Scientist: The antibody Fv covers a stretch of β-sheet on the Flavobacterium energy transducer TonB, along with an adjoining loop and part of a helix.

The target is MPSWINWGNVIVAFTALDKLPEFPGGMQKLYNYIGNTFEKPEIDGLSTIKINVSFVIEKDGSMTDIQVRRDPGYGLRKEAIRVLKSLITKWTPGMVNSKPVRTSYNLPITVQMN

The starting Fv is VH: EVKLEESGGGLVQPGGSMKLSCATSGFPFSKSHIDWVRQSPEKGLEWVAEIDYDPDDPATYYAESVKGRFTISRDDSKRRVYLQMNTLRAEDTGIYYCTGSESGDIPFPYWGQGTLVTVSA VL: DVVMTQTPLSLPVSLGNQASISCRSSQSLVDEDGNIYLHWYLQKPGQSPKLLIYKGSNRYSGVPDRFSGSGSGTDFTLKISRVEAEDLGVYFCSQTYGKTDTFGSGTKLEIK

Computed backbone of the complex, before any changes:
């Protein structure tokens, strides 16, 4: 392979990675942090709500461009963003030829509302 | 009866600007997110932009191909959504649909009939 | 972006026969809770797309029960048990798992 392929600022497709991004301690550790930090709104009745969160994992492992598409309301978009921004642990970024690259990541969150 | 009506399409030169409008009725607009989806023979159906319904700070999202050039906005008092398109390119040619949803589980149940945008020298 | 590949691109069928349309994604559309982010639309001639099936297998309101969706992971199928003339048009799959929603290229259903 040419050694001078430069990915620059492009978001590299999952299928082109040599190594996938990894959360230190595994995804359960991330979901535990979210569960312990997330402040649920007070809503009557039993329900669960799915929040579809996405972000860019940068070359330094930070999360940027955090988005909540199709926000279910109740302040859940802003709360999901607050929680993820409060995380100090950095990801191990995705790799191509042992060099970190930018990747897109999807993080579904299920919220129990009582 | 749910109704979405797009308008504002037409012929425009590359580098030009155009503003699309989507008039809505028959669903709870103030609790609905609205998207623009375009369709062309070359690229098929292509999601363009979304605006949610947060009354204080509606979030906006854009496809990478239009980011920085297009701006989605809403006017809740008129139940309308707009797509401001700047720096238009030939690849932006297509039929532009607005589509709306009240639920995060059901994507794009409501579609307008579309408005044609042609970007040609 | 998640690439959606539909087959066949054109599907001639006799009225009353079954039709089957395939959709493959470049990555799994199923989350750890088992939710499926794959949906089906029909665009009849001269019309906008209309939702048929959401989340893999759920029929949208008013959709006849001759339409069914199945599959998981990266492979999904739409079946029409007895094709009627009103079923003619182009069928699209779409995904809402990734950051950017994407659609398949379409399958044109035509009467032989």
């Amino acid at each position: 392979m040419p050694s001078w392929i430069n990915w620059g600022n492009v978001i590299v497709a999952f299928t082109a990675l040599d190594k996938l991004p990894e959360f230190p301690g595994g995804m359960q550790k991330l979901y535990n942090y979210i569960g312990n930090t997330f402040e649920k709104p007070e809503i009557d009745g039993l329900s669960t709500i799915k929040i579809n969160v996405s972000f860019v994992i940068e070359k330094d492992g930070s999360m940027t461009d955090i988005q909540v598409r199709r926000d279910p309301g109740y302040g859940l978009r802003k709360e999901a963003i607050r929680v993820l921004k409060s995380l100090i642990t950095k990801w191990t970024p995705g790799m191509v030829n042992s060099k970190p690259v930018r990747t897109s990541y999807n993080l579904p969150i299920t919220v129990q509302m009582n | 009866e749910v109704k979405l009506e797009e308008s504002g399409g037409g012929l425009v030169q590359p580098g030009g600007s155009m503003k699309l409008s989507c008039a809505t009725s028959g669903f709870p607009f103030s609790k609905s997110h609205i998207d623009w989806v375009r369709q062309s023979p070359e690229k098929g159906l292509e999601w363009v932009a979304e605006i949610d319904y947060d009354p204080d700070d509606p979030a906006t999202y854009y496809a990478e191909s239009v980011k920085g050039r297009f701006t989605i906005s809403r006017d809740d008092s008129k139940r309308r959504v707009y797509l401001q398109m700047n720096t238009l390119r030939a690849e932006d040619t297509g039929i532009y649909y607005c589509t709306g949803s009240e639920s995060g589980d059901i994507p794009f149940p409501y579609w307008g009939q579309g408005t044609l945008v042609t970007v040609s020298a | 972006d998640v690439v959606m590949t539909q087959t066949p691109l054109s599907l001639p069928v006799s009225l009353g026969n079954q039709a089957s349309i395939s959709c493959r994604s470049s990555q799994s559309l199923v989350d750890e809770d088992g939710n499926i982010y794959l949906h089906w639309y029909l665009q009849k001639p001269g019309q906008s797309p209309k939702l048929l099936i959401y989340k893999g297998s759920n029929r949208y309101s008013g959709v006849p029960d001759r339409f069914s969706g199945s599959g998981s992971g990266t492979d999904f199928t739409l079946k029409i048990s007895r094709v009627e003339a009103e079923d003619l048009g182009v069928y699209f799959c779409s995904q809402t798992y990734g950051k950017t929603d994407t659609f398949g290229s379409g399958t044109k259903l035509e009467i032989k």

Colleague: All structures and binding outcomes here are computer predictions, not measurements. H: and L: mark the antibody's heavy and light chains, each numbered sequentially, and unprefixed residues belong to TonB.

Scientist: The first design combines L:D31T, L:D33I and L:T96S. What happens?

Colleague: Both CDR-L1 aspartates start with salt bridges to K50. L:D31 also rests on P108, L:D33 hydrogen-bonds to T110, and L:T96 lies against R70. Predicted binding is greatly reduced. The pose shifts, L:I33 meets P108, and L:T31 and L:S96 only graze P108 and R70, respectively. Losing both bridges may matter, but the changes aren't separated.

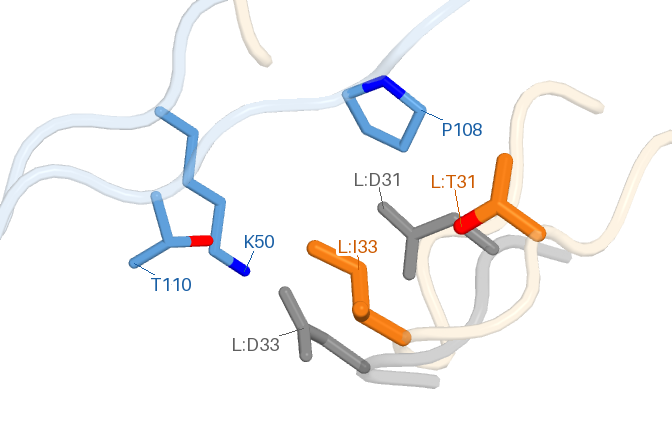
L:D33I and L:D31T near K50, P108 and T110, with old side chains gray, new ones orange and target residues blue. The close-ups each come from a single predicted structure, whose polar contacts are dashed; the description keeps to bonds found in a majority of the models.

Scientist: And L:D33I alone, replacing that partner of K50 and T110?

Colleague: It ranks better and becomes the template for further changes. Isoleucine settles against P108, whose nonpolar ring plausibly suits it. Elsewhere, H:D52 trades its R77 salt bridge for hydrogen bonds to the R70 and D71 backbone, which may contribute.

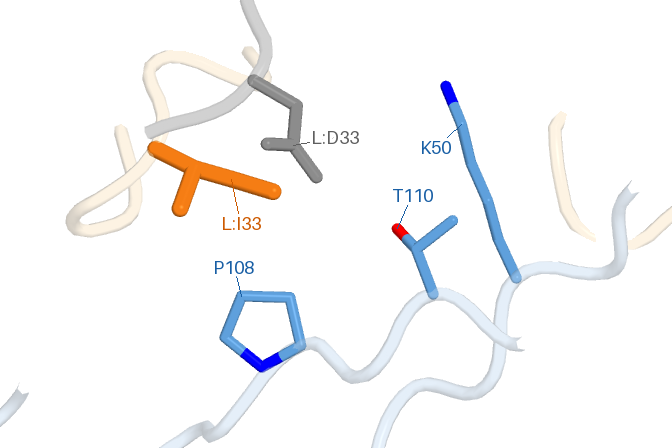
L:D33I beside K50, P108 and T110.

Scientist: What about L:K99R in CDR-L3?

Colleague: The lysine bridges to D65, hydrogen-bonds to S54 and touches F55. Arginine comes out ahead in the prediction and is carried forward. It keeps the D65 and S54 bonds while lying against S54 and Q67, so its broad, charged tip probably fits this polar patch more fully.

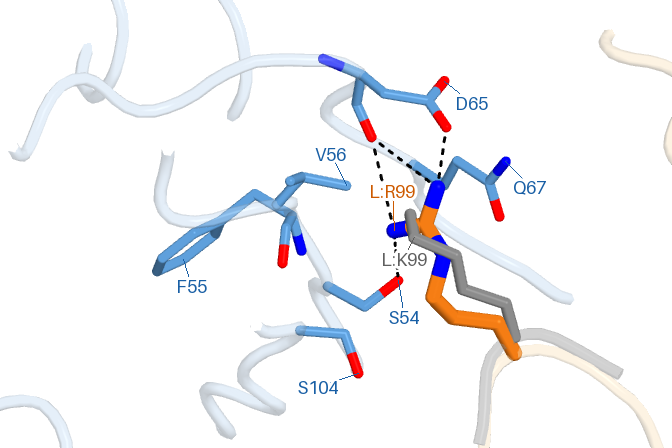
L:K99R among S54, F55, D65 and Q67.

Scientist: H:G104 in CDR-H3 only brushes R70. What does H:G104E do?

Colleague: It is expected to hurt. Glutamate makes just glancing contact with K50, R70 and P72. It may sacrifice glycine's backbone freedom without earning a salt bridge of its own.

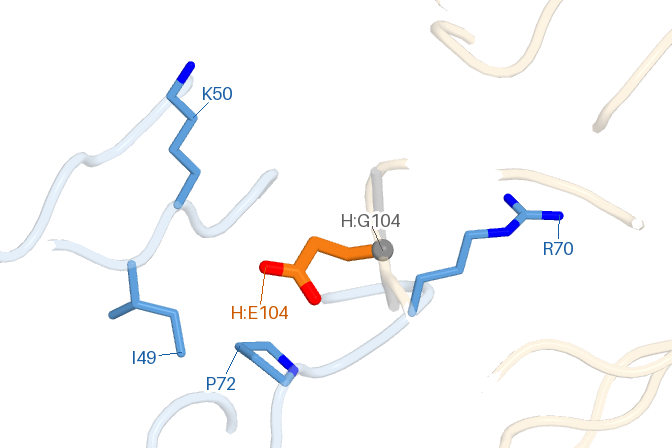
H:G104E near K50, R70 and P72.

Scientist: How do H:E50D, L:Y97L and L:T100L fare together?

Colleague: H:E50 presses against R69 and R70, bridges to both and hydrogen-bonds to the R70 backbone. L:Y97 rests on N106, and L:T100 grazes R69. This design ranks worse. The leucines make similar contacts to before, but H:D50 keeps only the salt bridges. Its shorter reach is a plausible, unisolated cause.

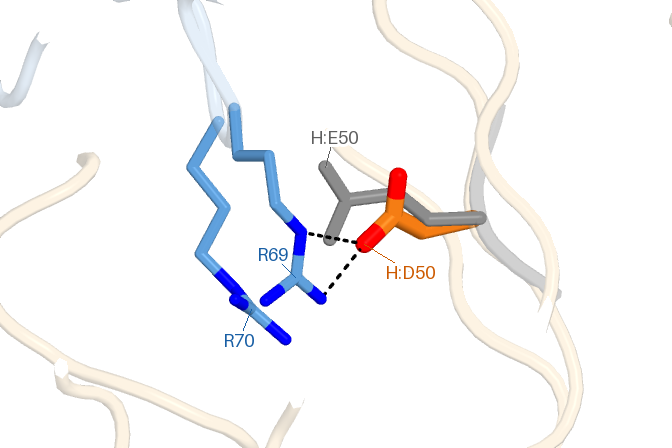
H:E50D beside R69 and R70.

Scientist: Next, H:F108R, L:E32K and L:R99M?

Colleague: H:F108 skims R70, L:E32 hydrogen-bonds to Y31 and Y105, and L:R99 holds D65 and S54. The combination is predicted to be harmful. H:R108 brings positive charge near R69 and R70, L:K32 exchanges its hydrogen bonds for contact with M27, and L:M99 lies on S54, F55 and V56 without the D65 bridge. Any of these could be responsible.

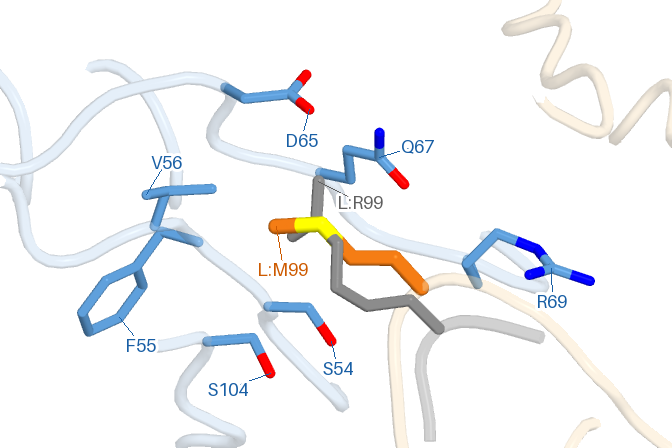
L:R99M among S54, F55, V56 and D65.

Scientist: What about L:T96D, where threonine lies against R70?

Colleague: Predicted binding is essentially unchanged, so the template keeps threonine. Aspartate does form a salt bridge with R70, but that arginine already has acidic partners, and another may only repay the cost of shedding water.

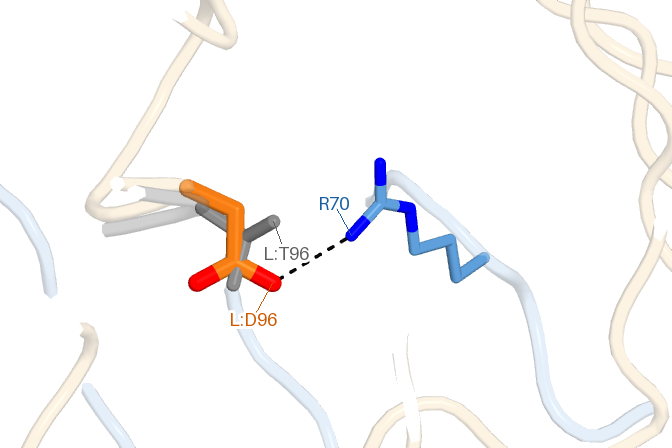
L:T96D beside R70.

Scientist: And L:I36T, at a position without lasting target contact?

Colleague: It ranks about the same and isn't adopted. Threonine finds no steady partner either, which probably explains the indifference.

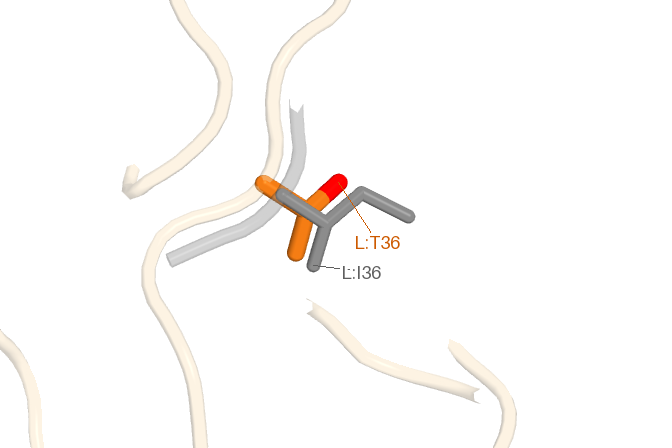
L:I36T, with no target residue close enough to draw.

Scientist: L:D101 forms salt bridges with R69 and R70. What follows from L:D101Q?

Colleague: The design falls far behind in the prediction. Glutamine manages just a hydrogen bond to R69, the pose shifts, and H:D35 loses its own R69 bridge. A negative charge here appears to anchor the arginine pair.

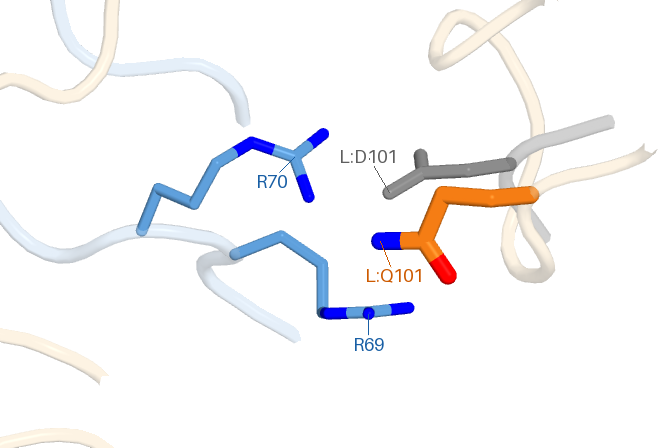
L:D101Q beside R69 and R70.

Scientist: What does L:R99H do where arginine engages S54, D65 and Q67?

Colleague: Predicted binding is reduced. Histidine hydrogen-bonds to S54 and D65 but, being shorter and mostly neutral, makes no salt bridge. Together with the lysine and methionine designs, that suggests a preference for arginine's combination of charge and shape.

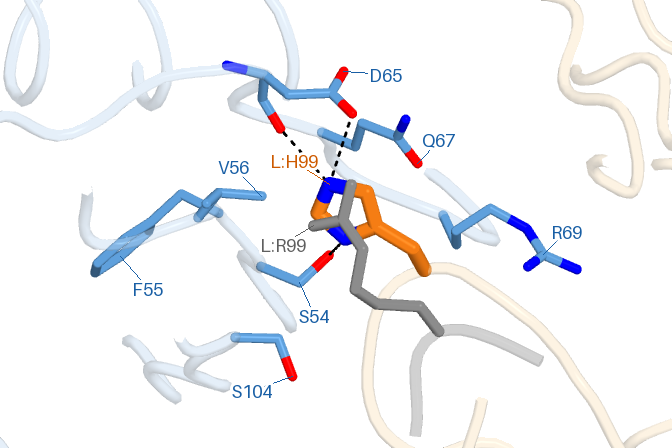
L:R99H among S54, F55, D65 and Q67.

Scientist: How about H:H33F, H:Y53D and L:R99K?

Colleague: In the template, H:H33 leans on R70, H:Y53 brushes D71, and L:R99 engages S54, D65 and Q67. This one ranks far worse. H:F33 still meets R70, H:D53 puts like charge beside D71, and lysine keeps D65 but loses S54 and Q67. Repulsion may compound the return to lysine, though each change's share is unknown.

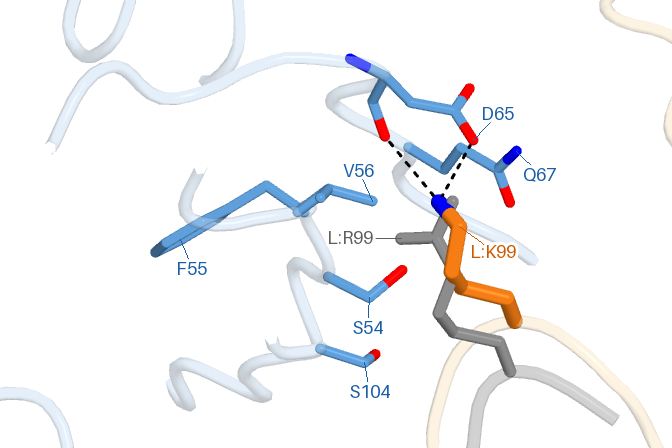
L:R99K near S54, D65 and Q67.

Scientist: And L:Y97L by itself, replacing the ring on N106?

Colleague: It is predicted to be harmless, though no gain, so tyrosine stays. Leucine covers N106 too, suggesting the ring is dispensable. That points to H:E50D or L:T100L for the earlier combined loss.

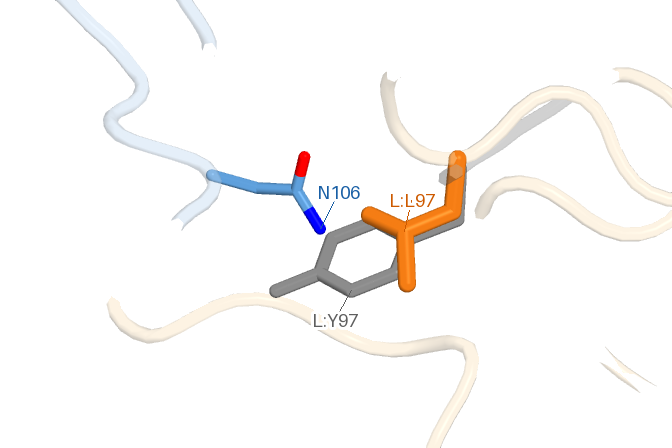
L:Y97L beside N106.

Scientist: H:A59 touches R77. What comes of H:A59Q?

Colleague: The prediction stays about level, and the template stands. Glutamine also rests on R77, and its extra length apparently offers no net benefit.

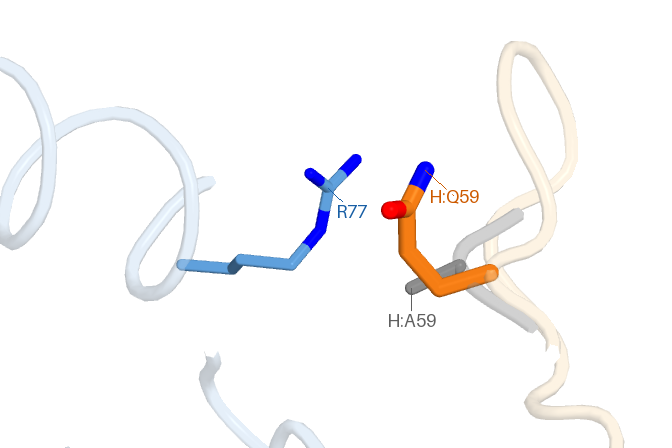
H:A59Q beside R77.

Scientist: What about H:H33I, H:D52S and L:Y97F?

Colleague: H:H33 contacts R70, H:D52 hydrogen-bonds to the R70 and D71 backbone, and L:Y97 contacts N106. Predicted binding is improved, and all three changes enter the template. H:I33 and L:F97 keep the same partners, H:S52 merely grazes D71, and H:D105 gains a bridge to K50. Removing an acid near D71 might help, as might isoleucine's fit against R70, but the contacts don't clearly explain the gain.

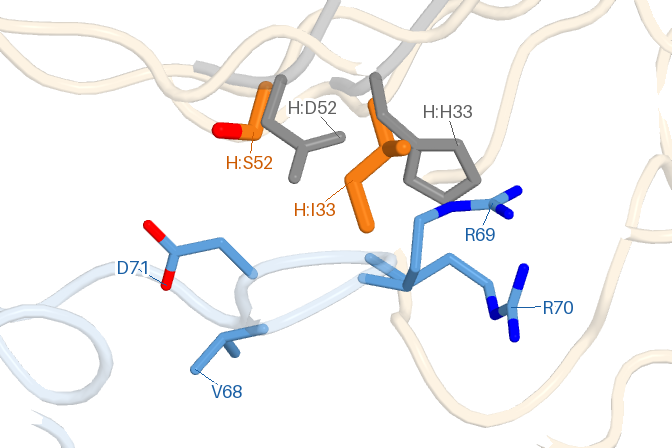
H:D52S and H:H33I near V68, R69, R70 and D71.

Scientist: Then H:E50Q, H:D57T and H:A59V?

Colleague: H:E50 bridges to R69 and R70, while the H:D57 backbone and H:A59 both meet R77. Together the changes are expected to hurt badly. H:Q50 scarcely reaches the arginine pair, H:T57 has no stable contact, and H:V59 stays on R77. The lost charge at H:E50 is the likeliest cause, echoing L:D101Q, although it isn't isolated.

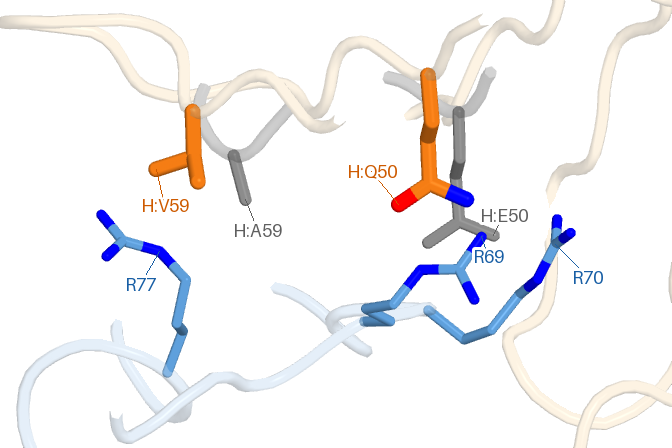
H:E50Q and H:A59V near R69, R70 and R77.

Scientist: And L:F97Y, restoring the hydroxyl to the ring against N106?

Colleague: It ranks about equal, so phenylalanine remains. Tyrosine makes the same contact, which suggests the earlier gain comes from H:H33I, H:D52S or both.

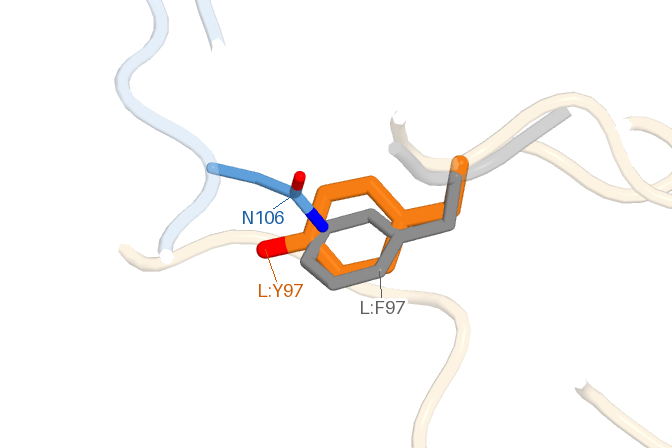
L:F97Y beside N106.

Scientist: Which design is best overall?

Colleague: The one carrying H:H33I, H:D52S, L:D33I, L:Y97F and L:K99R. It ranks far better than the start, with a confidently predicted interface.

Its sequence is VH: EVKLEESGGGLVQPGGSMKLSCATSGFPFSKSIIDWVRQSPEKGLEWVAEISYDPDDPATYYAESVKGRFTISRDDSKRRVYLQMNTLRAEDTGIYYCTGSESGDIPFPYWGQGTLVTVSA VL: DVVMTQTPLSLPVSLGNQASISCRSSQSLVDEIGNIYLHWYLQKPGQSPKLLIYKGSNRYSGVPDRFSGSGSGTDFTLKISRVEAEDLGVYFCSQTFGRTDTFGSGTKLEIK

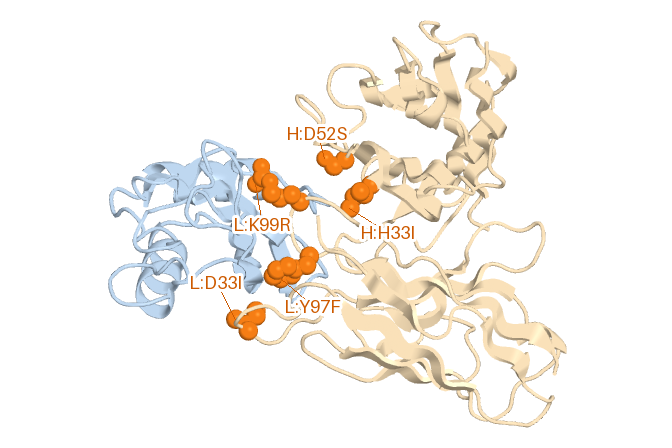
The final complex, with TonB pale blue, the Fv pale orange and side chains that differ from the start as orange spheres.

Scientist: So what does this target want from a binder?

Colleague: Above all, the predictions favor acids around R69 and R70. The clearest case is L:D101. H:E50 probably needs both its charge and its length, and H:D35 adds a bridge, with H:W47 and H:Y61 lying against R69. They also favor arginine at L:99, facing D65 and S54, and nonpolar isoleucine at L:33 against P108, with L:D31 and L:T96 retained. H:I33 and H:S52 are supported only as a pair, while L:97 accepts tyrosine, phenylalanine or leucine.

The predictions argue against neutralizing the arginine pair's partners or putting glutamate at H:104. More tentatively, they discourage positive charge beside R69 and R70, or more negative charge beside D71.